# Editing a minibinder against a Sphingomonas DM2 domain-containing protein

The target is a DM2 domain-containing protein from Sphingomonas.

Target sequence: MARTAEKSGKGETAAAEKKTKATAKPAAKATGSARGGITAPVTPSADLAEIVGKADLPRSEVVKKVWEYIKKHDLQDAKDRRQINGDDKLQKIFGKPSVSMFEMNKHLSAHLTAKKD

Starting binder: DINFYKYSDKEQLVIFYIIFLVLQTTNISEAIKEVIEFAKDNGMSEKSIKRLIKLLRKLFKMIH

Modelled complex:
Amino acid sequence: MARTAEKSGKGETAAAEKKTKATAKPAAKATGSARGGITAPVTPSADLAEIVGKADLPRSEVVKKVWEYIKKHDLQDAKDRRQINGDDKLQKIFGKPSVSMFEMNKHLSAHLTAKKD
Amino acid sequence: DINFYKYSDKEQLVIFYIIFLVLQTTNISEAIKEVIEFAKDNGMSEKSIKRLIKLLRKLFKMIH
């Protein structure tokens, strides 16, 4: 008694056609990953606002104002200009007397929040 | 890793911004574009910009 149930089932799982993409480019492609990303304004904390102001501003402006503050007050360490010796205001942000530029940028990020609205 | 003694004040400002951006995003293309615009806005030469973009790519790789 032989069963001839052997069928080469060639059911190709229907490959989803990639060509059915509607034009989703307004949302996905509108160079707009930058809209809510890197260039979007941020709100400084109260401690940071004493240096950069209360107004919301782009990260590029935060960096510029903090750098200008550091230069105006001569806060770069004389022996190693990658170290920043915080004054009273910056120490509130750093949580310690001196930080590297790498550490300082981490602290600045923690004192910035995405703008609401 | 970063040798500030070979960089001018303008370059140091841009390096500071590079570090900030690399810590904030995983999109290297956006970071490069933003650094180029920031550096040009601050009067940096093309040669200096190319040098700093190499630094950005190195830092991005180290962090991500």

All structures and binding outcomes here are computed predictions, not measurements.

## 1. Q12E/Y17V/F38Y

In the starting binder, Q12 rests on target W67, Y17 on target S60 and V63, and F38 on target S60 and K64. Upon Q12E/Y17V/F38Y, the complex is predicted to form less readily.

E12 gains salt bridges to target K71 and R81, but V17 leaves target S60 and Y38 leaves target K64, both now touching target I38. The disturbed packing may outweigh the new charge pairs. The starting design remains the running best.

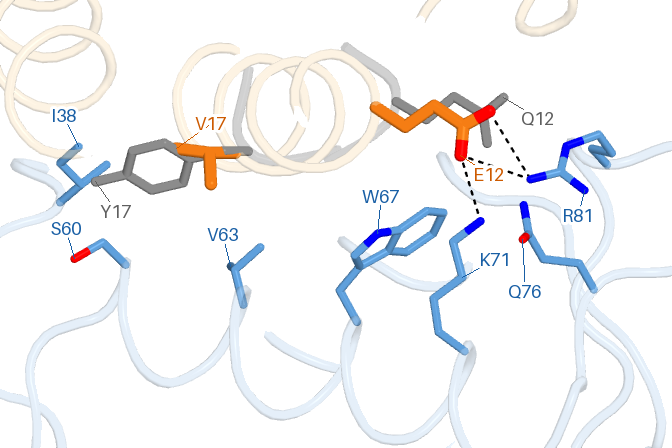
Q12E and Y17V, with old side chains gray, new ones orange, and target residues including S60, V63, W67 and K71 blue. Dashes in these pictures mark polar contacts in a single prediction; the description keeps to bonds found in a majority of the models.

## 2. Y5W/E30Q

Binder Y5 hydrogen-bonds to the backbone of target K79, while E30 touches target A34 and I38. Y5W/E30Q has no appreciable effect on predicted binding and is not kept.

W5 lies against target A78, K79 and R81, Q30 retains target I38, and binder D9 gains a salt bridge to target R81. Gains and losses plausibly cancel.

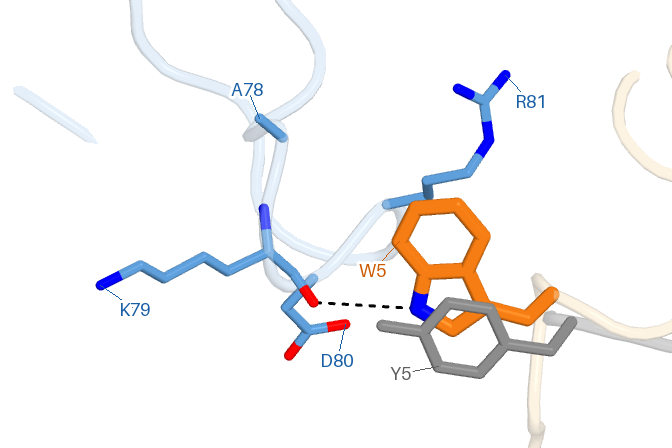
Y5W beside target A78, K79, D80 and R81.

## 3. D9Q/F16M/Y17H

In the binder's first helix, D9 pairs with target K71, F16 nestles among target V63, V66, W67, M101, M104 and N105, and Y17 meets target S60 and V63. Against the running best, D9Q/F16M/Y17H is predicted to bind more weakly.

The salt bridge disappears, M16 reaches only target W67, M101 and M104, and H17 loses target V63. Flexible methionine probably fills this largely hydrophobic pocket less well than a phenyl ring, although no edit is isolated.

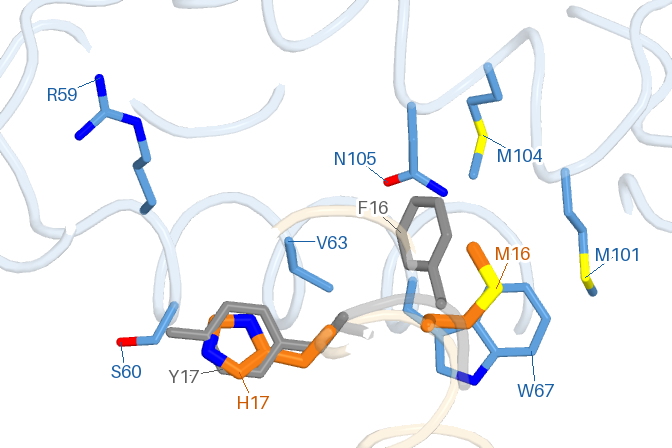
F16M and Y17H with target S60, V63, W67, M101 and M104.

## 4. I2Q/F4Y/L13M

The backbone of binder I2 hydrogen-bonds to target R82, F4 touches target R81, R82 and M101, and L13 sits against target K64 and W67. With I2Q/F4Y/L13M, the complex is expected to form about as readily, so the running best stands.

Q2 only grazes target R82 and Y4 loses target R81, while M13 keeps leucine's partners. Similar chemistry at positions 4 and 13 may explain the tolerance.

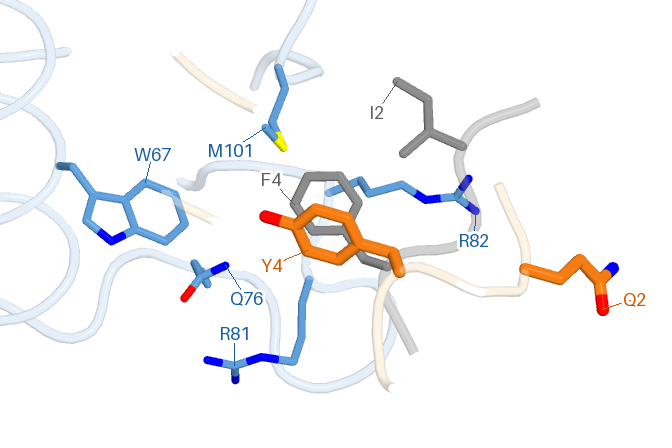
F4Y and I2Q near target R81, R82 and M101.

## 5. D9P/F16Y/I19A

Binder D9 pairs with target K71, F16 fills the pocket beside target W67, and I19 touches target F102 and N105. D9P/F16Y/I19A is computed to be strongly unfavorable.

No reliable bound arrangement emerges, so contacts cannot explain the result. Proline could disturb the helix, tyrosine could bury an unpaired hydroxyl, and alanine offers less hydrophobic surface.

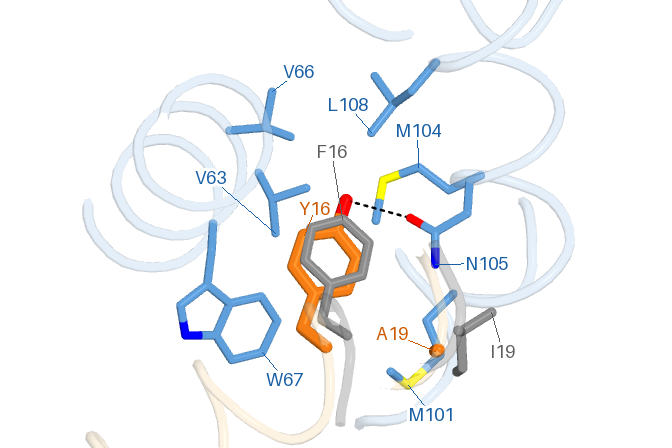
F16Y and I19A with target V63, W67, M101, M104 and N105.

## 6. L13F/F16V/E34K

Binder L13 contacts target K64 and W67, next to F16 in its pocket, while E34 in the second helix touches target I38. Relative to the running best, L13F/F16V/E34K gives far weaker predicted binding.

The binder cannot be placed with confidence, leaving the cause uncertain. Valine may underfill the pocket, phenylalanine may crowd its edge, and the charge reversal could also contribute.

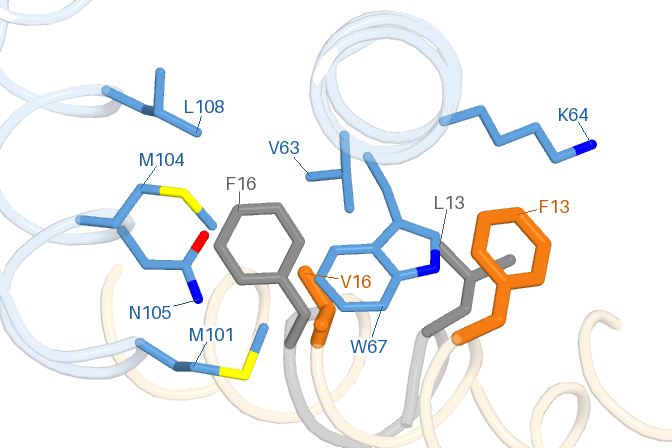
F16V and L13F among target V63, K64, W67 and M104.

## 7. D1S/L23Q

Binder D1 brushes target R82, and L23, in the first helix, lies against target N105 and K106. Upon D1S/L23Q, the modelled complex forms more readily, and this candidate becomes the running best.

Q23 hydrogen-bonds to the backbone of target F102, although binder I19 and F20 shed some packing. S1 still hardly engages the target, so the likelier contributor is glutamine, whose amide can satisfy a backbone polar group as leucine cannot.

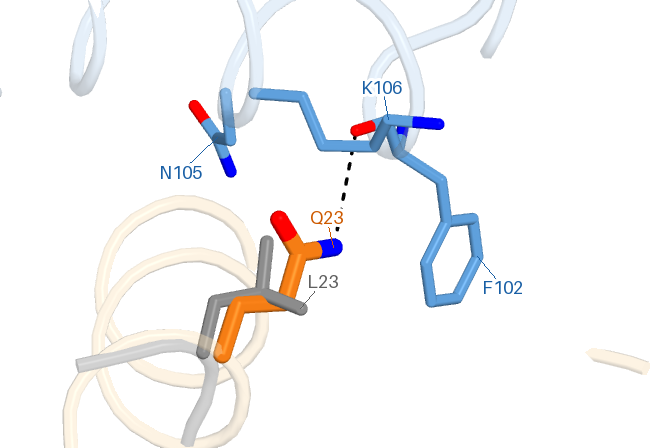
L23Q beside target F102, N105 and K106.

## 8. D9Y/T25F/E34F

Binder D9 forms a salt bridge with target K71, while T25, in a loop, and E34 both touch target I38. The prediction for D9Y/T25F/E34F is highly unfavorable.

There is no trustworthy docked structure to interpret. One possibility is that two new phenyl rings are too bulky to share the space around target I38.

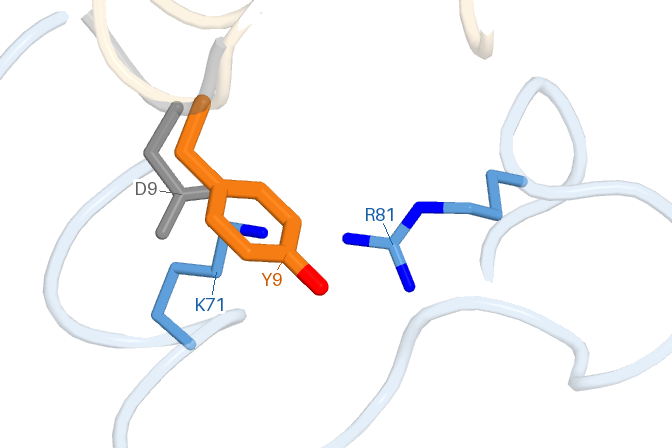
D9Y near target K71 and R81, with the variant laid onto the earlier design's pose.

## 9. Y5D/Q24M/E30L

Binder Y5 hydrogen-bonds to the target backbone at K79, Q24 to target R59 and S109, and E30 to the target backbone at I38. Y5D/Q24M/E30L is predicted to bind more strongly than the running best and replaces it.

D5 has no stable partner, M24 lies along target R59, and L30 rests on target I38. Target K71 exchanges its salt bridge with binder D9 for a hydrogen bond with binder Q12. Nonpolar packing against isoleucine and arginine's carbon chain may be worth more than the former hydrogen bonds, which compete with water.

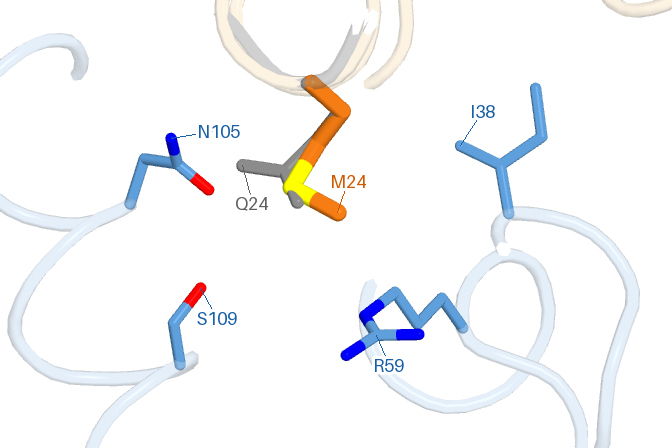
Q24M with target I38, R59 and S109, the old binder laid onto the new pose.

## 10. L13F/M24Q/R51K

Binder L13 touches target K64 and W67, M24 touches target R59, and R51 in the third helix has no lasting target contact. After L13F/M24Q/R51K, the complex is expected to form far less readily.

F13 keeps only target W67, Q24 moves to target I38, and K51 stays unengaged. Hydrogen bonds from binder Q12 to target K71 and binder N42 to target K64 vanish. L13F also appears in candidate 6, suggesting that a ring fits poorly here, though losing methionine may matter too.

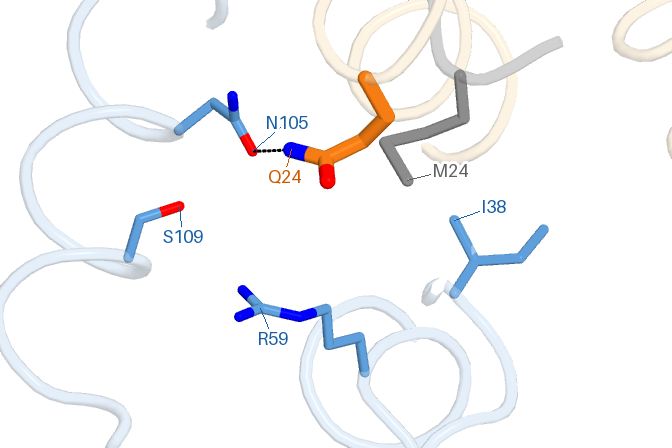
M24Q near target I38, R59, N105 and S109.

## 11. F4L/D9E/K54R

Binder F4 now contacts target W67, R81, R82 and M101, D9 only skims target W67 and K71, and K54 has no regular target partner. F4L/D9E/K54R is computed to be favorable, and all three edits carry forward.

L4 keeps target R81, R82 and M101, E9 forms a salt bridge with target K71, and R54 remains uninvolved. Glutamate's extra methylene plausibly brings its charge within reach of the lysine, but the gain belongs to the set.

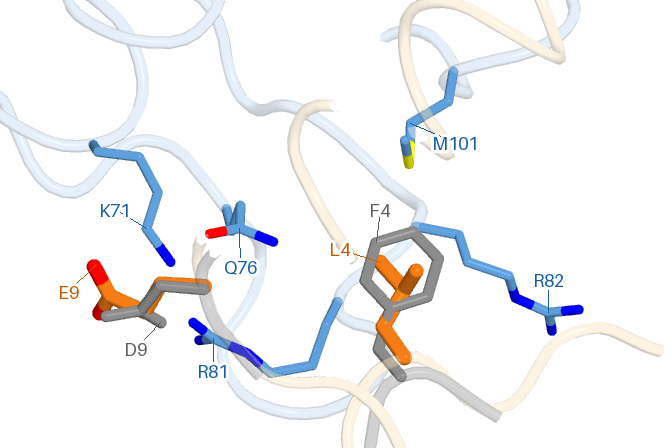
F4L and D9E with target K71, R81, R82 and M101, the old binder laid onto the new pose.

## 12. L4V/D5N/E34L

Binder L4 meets target R81, R82 and M101, D5 grazes target R81, and E34 touches target I38 and T39. Compared with the running best, L4V/D5N/E34L has much weaker modelled binding.

V4 no longer reaches target M101, while N5 and L34 keep their predecessors' partners. Valine may be too short, and removing two negative charges may reduce attraction to this basic target. The modest contact changes alone hardly explain so large a drop.

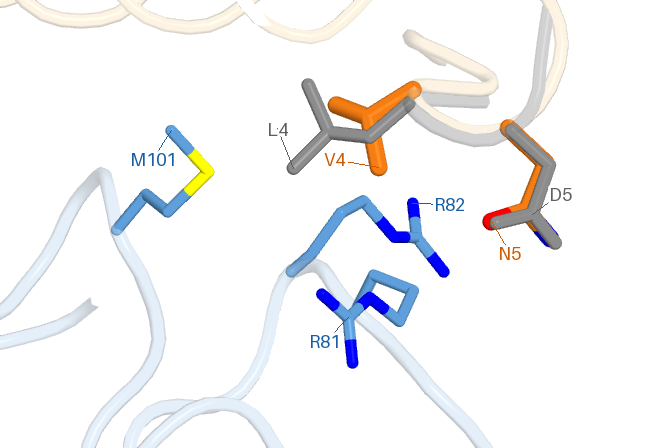
L4V and D5N with target R81, R82 and M101, the old binder laid onto the new pose.

## 13. L13M/E37D/F38L

Binder L13 lies against target K64 and W67, and F38 against target S60 and K64, while E37 makes no consistent contact. Upon L13M/E37D/F38L, the complex is predicted to form much less readily.

M13 retains both partners and D37 stays unengaged, but L38 loses its hold on the target. Since L13M is tolerated in candidate 4, losing the aromatic ring's reach at position 38 is the likeliest cause.

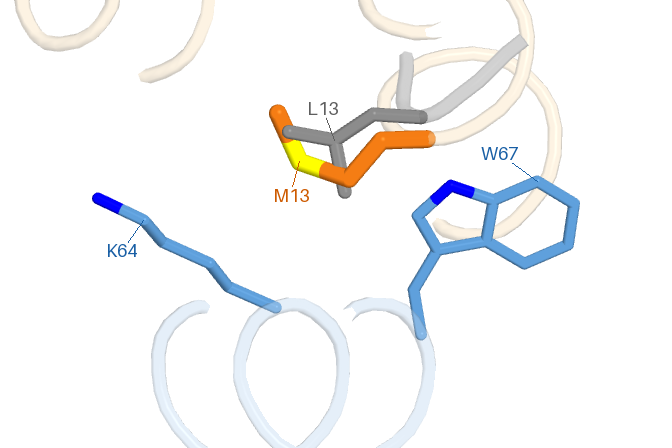
L13M beside target K64 and W67.

## 14. Q12I/L13I/F20W

Binder Q12 and L13 share target W67, L13 also meets target K64, and F20 contacts target R59, V63, N105 and L108. Q12I/L13I/F20W is modelled as very unfavorable.

W20 adds target V62 and L112 and a hydrogen bond to target S109, but the binder shifts. I12 trades target W67 for M101, and I13 loses target K64. The bulky indole may gain its contacts at the expense of the whole helix's fit, and the branched isoleucines could add strain.

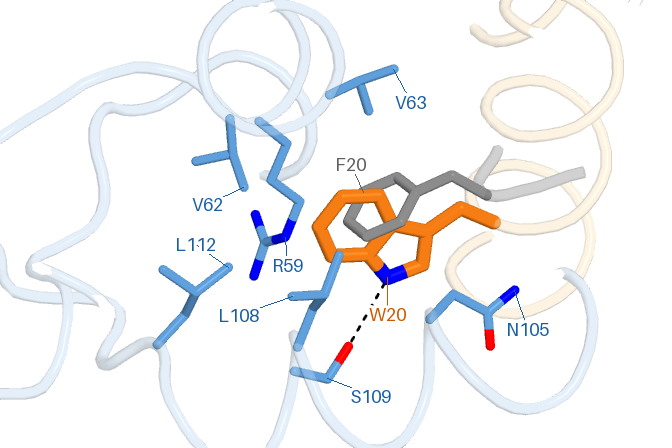
F20W among target R59, V62, V63, L108, S109 and L112.

## 15. I2F/D5N/I19M

Binder I2 hydrogen-bonds through its backbone to target R82, D5 brushes target R81, and I19 touches target M101 and F102. Against the running best, I2F/D5N/I19M is expected to bind more weakly.

F2 replaces the hydrogen bond with packing, N5 and M19 keep the same partners, and binder F38 loses target K64. These losses may contribute, as may the removal of a negative charge, which this candidate shares with candidate 12.

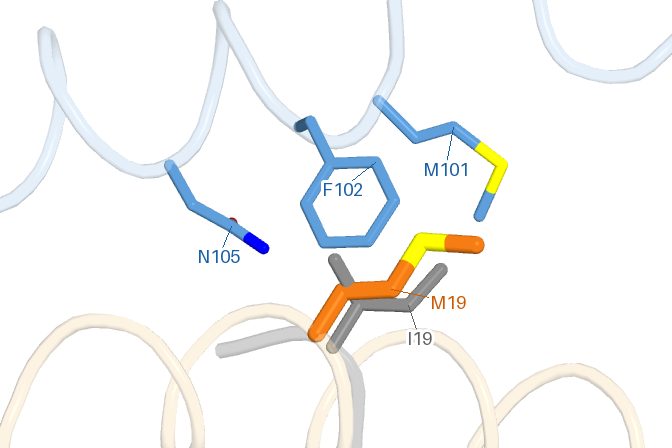
I19M near target M101, F102 and N105.

## 16. F20V/K33D/D41Q

Binder F20 contacts target R59, V63, N105 and L108, whereas K33 and D41 in the second helix have no stable target partners. With F20V/K33D/D41Q, the complex is predicted to form more readily, making this the running best.

V20 touches only target V63 and N105, and D33 and Q41 remain unengaged. The contacts do not explain the gain. A smaller side chain may let the helix settle more comfortably, or the altered surface charge may help.

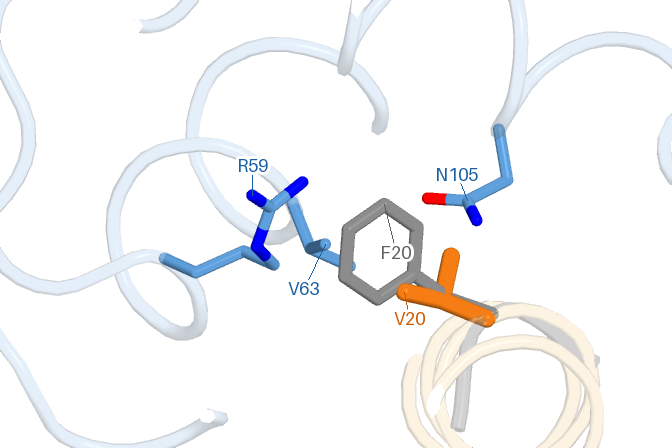
F20V with target R59, V63 and N105, the old binder laid onto the new pose.

## 17. S1I/Q12L/R57Y

Binder S1 skims target R82, Q12 rests on target W67 and hydrogen-bonds to target K71, and R57 has no lasting contact. S1I/Q12L/R57Y is predicted to be strongly unfavorable and is dropped.

L12 touches target W67 and R81 but cannot make the hydrogen bond, while I1 and Y57 add no firm contacts. New polar links form to target R81, yet binder L4, F16 and V20 lose target M101, W67 and V63, respectively. Glutamine may help keep these hydrophobic contacts aligned.

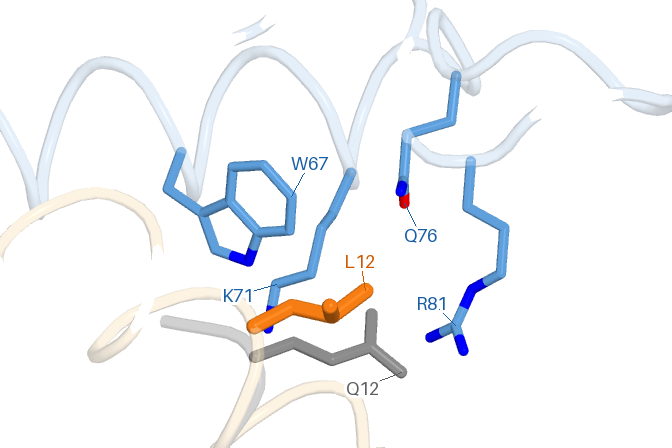
Q12L beside target W67, K71, Q76 and R81.

## The resulting design

Candidate 16 is the best overall, with a confidently modelled interface and far better predicted binding than the start. It carries D1S/F4L/Y5D/D9E/F20V/L23Q/Q24M/E30L/K33D/D41Q/K54R.

Final binder: SINLDKYSEKEQLVIFYIIVLVQMTTNISLAIDEVIEFAKQNGMSEKSIKRLIRLLRKLFKMIH

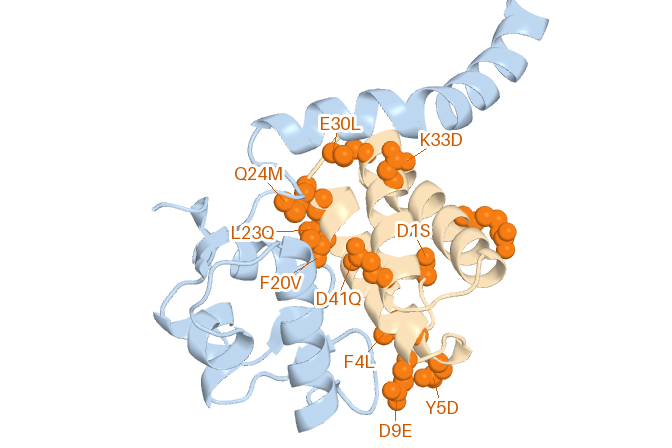
The final complex, with the target pale blue, the binder pale orange, and side chains that differ from the start as orange spheres.

## What this target wants

Every candidate combines edits, so preferences at single positions are inferences. The predictions favor a first helix that places F16 among target V63, W67, M101 and M104, flanked by L13, Y17 and I19, with compact valine sufficient at position 20. Around this core, they favor binder L4 reaching target M101, M24 against target R59, L30 against target I38, and F38 across target S60 and K64.

Polar side chains appear useful where they have a partner: binder Q12 with target K71, Q23 with the backbone of target F102, and N42 with target K64. Binder E9 can also reach target K71, although that pairing is not among the final design's firm contacts.

The predictions discourage replacing binder F16, Y17 or F38, making position 12 hydrophobic, putting a ring at 13, enlarging 20 to tryptophan, shortening 4 to valine, or removing the acids at 5 and 34. Overall, they favor a well-seated helix over extra contacts at any one residue.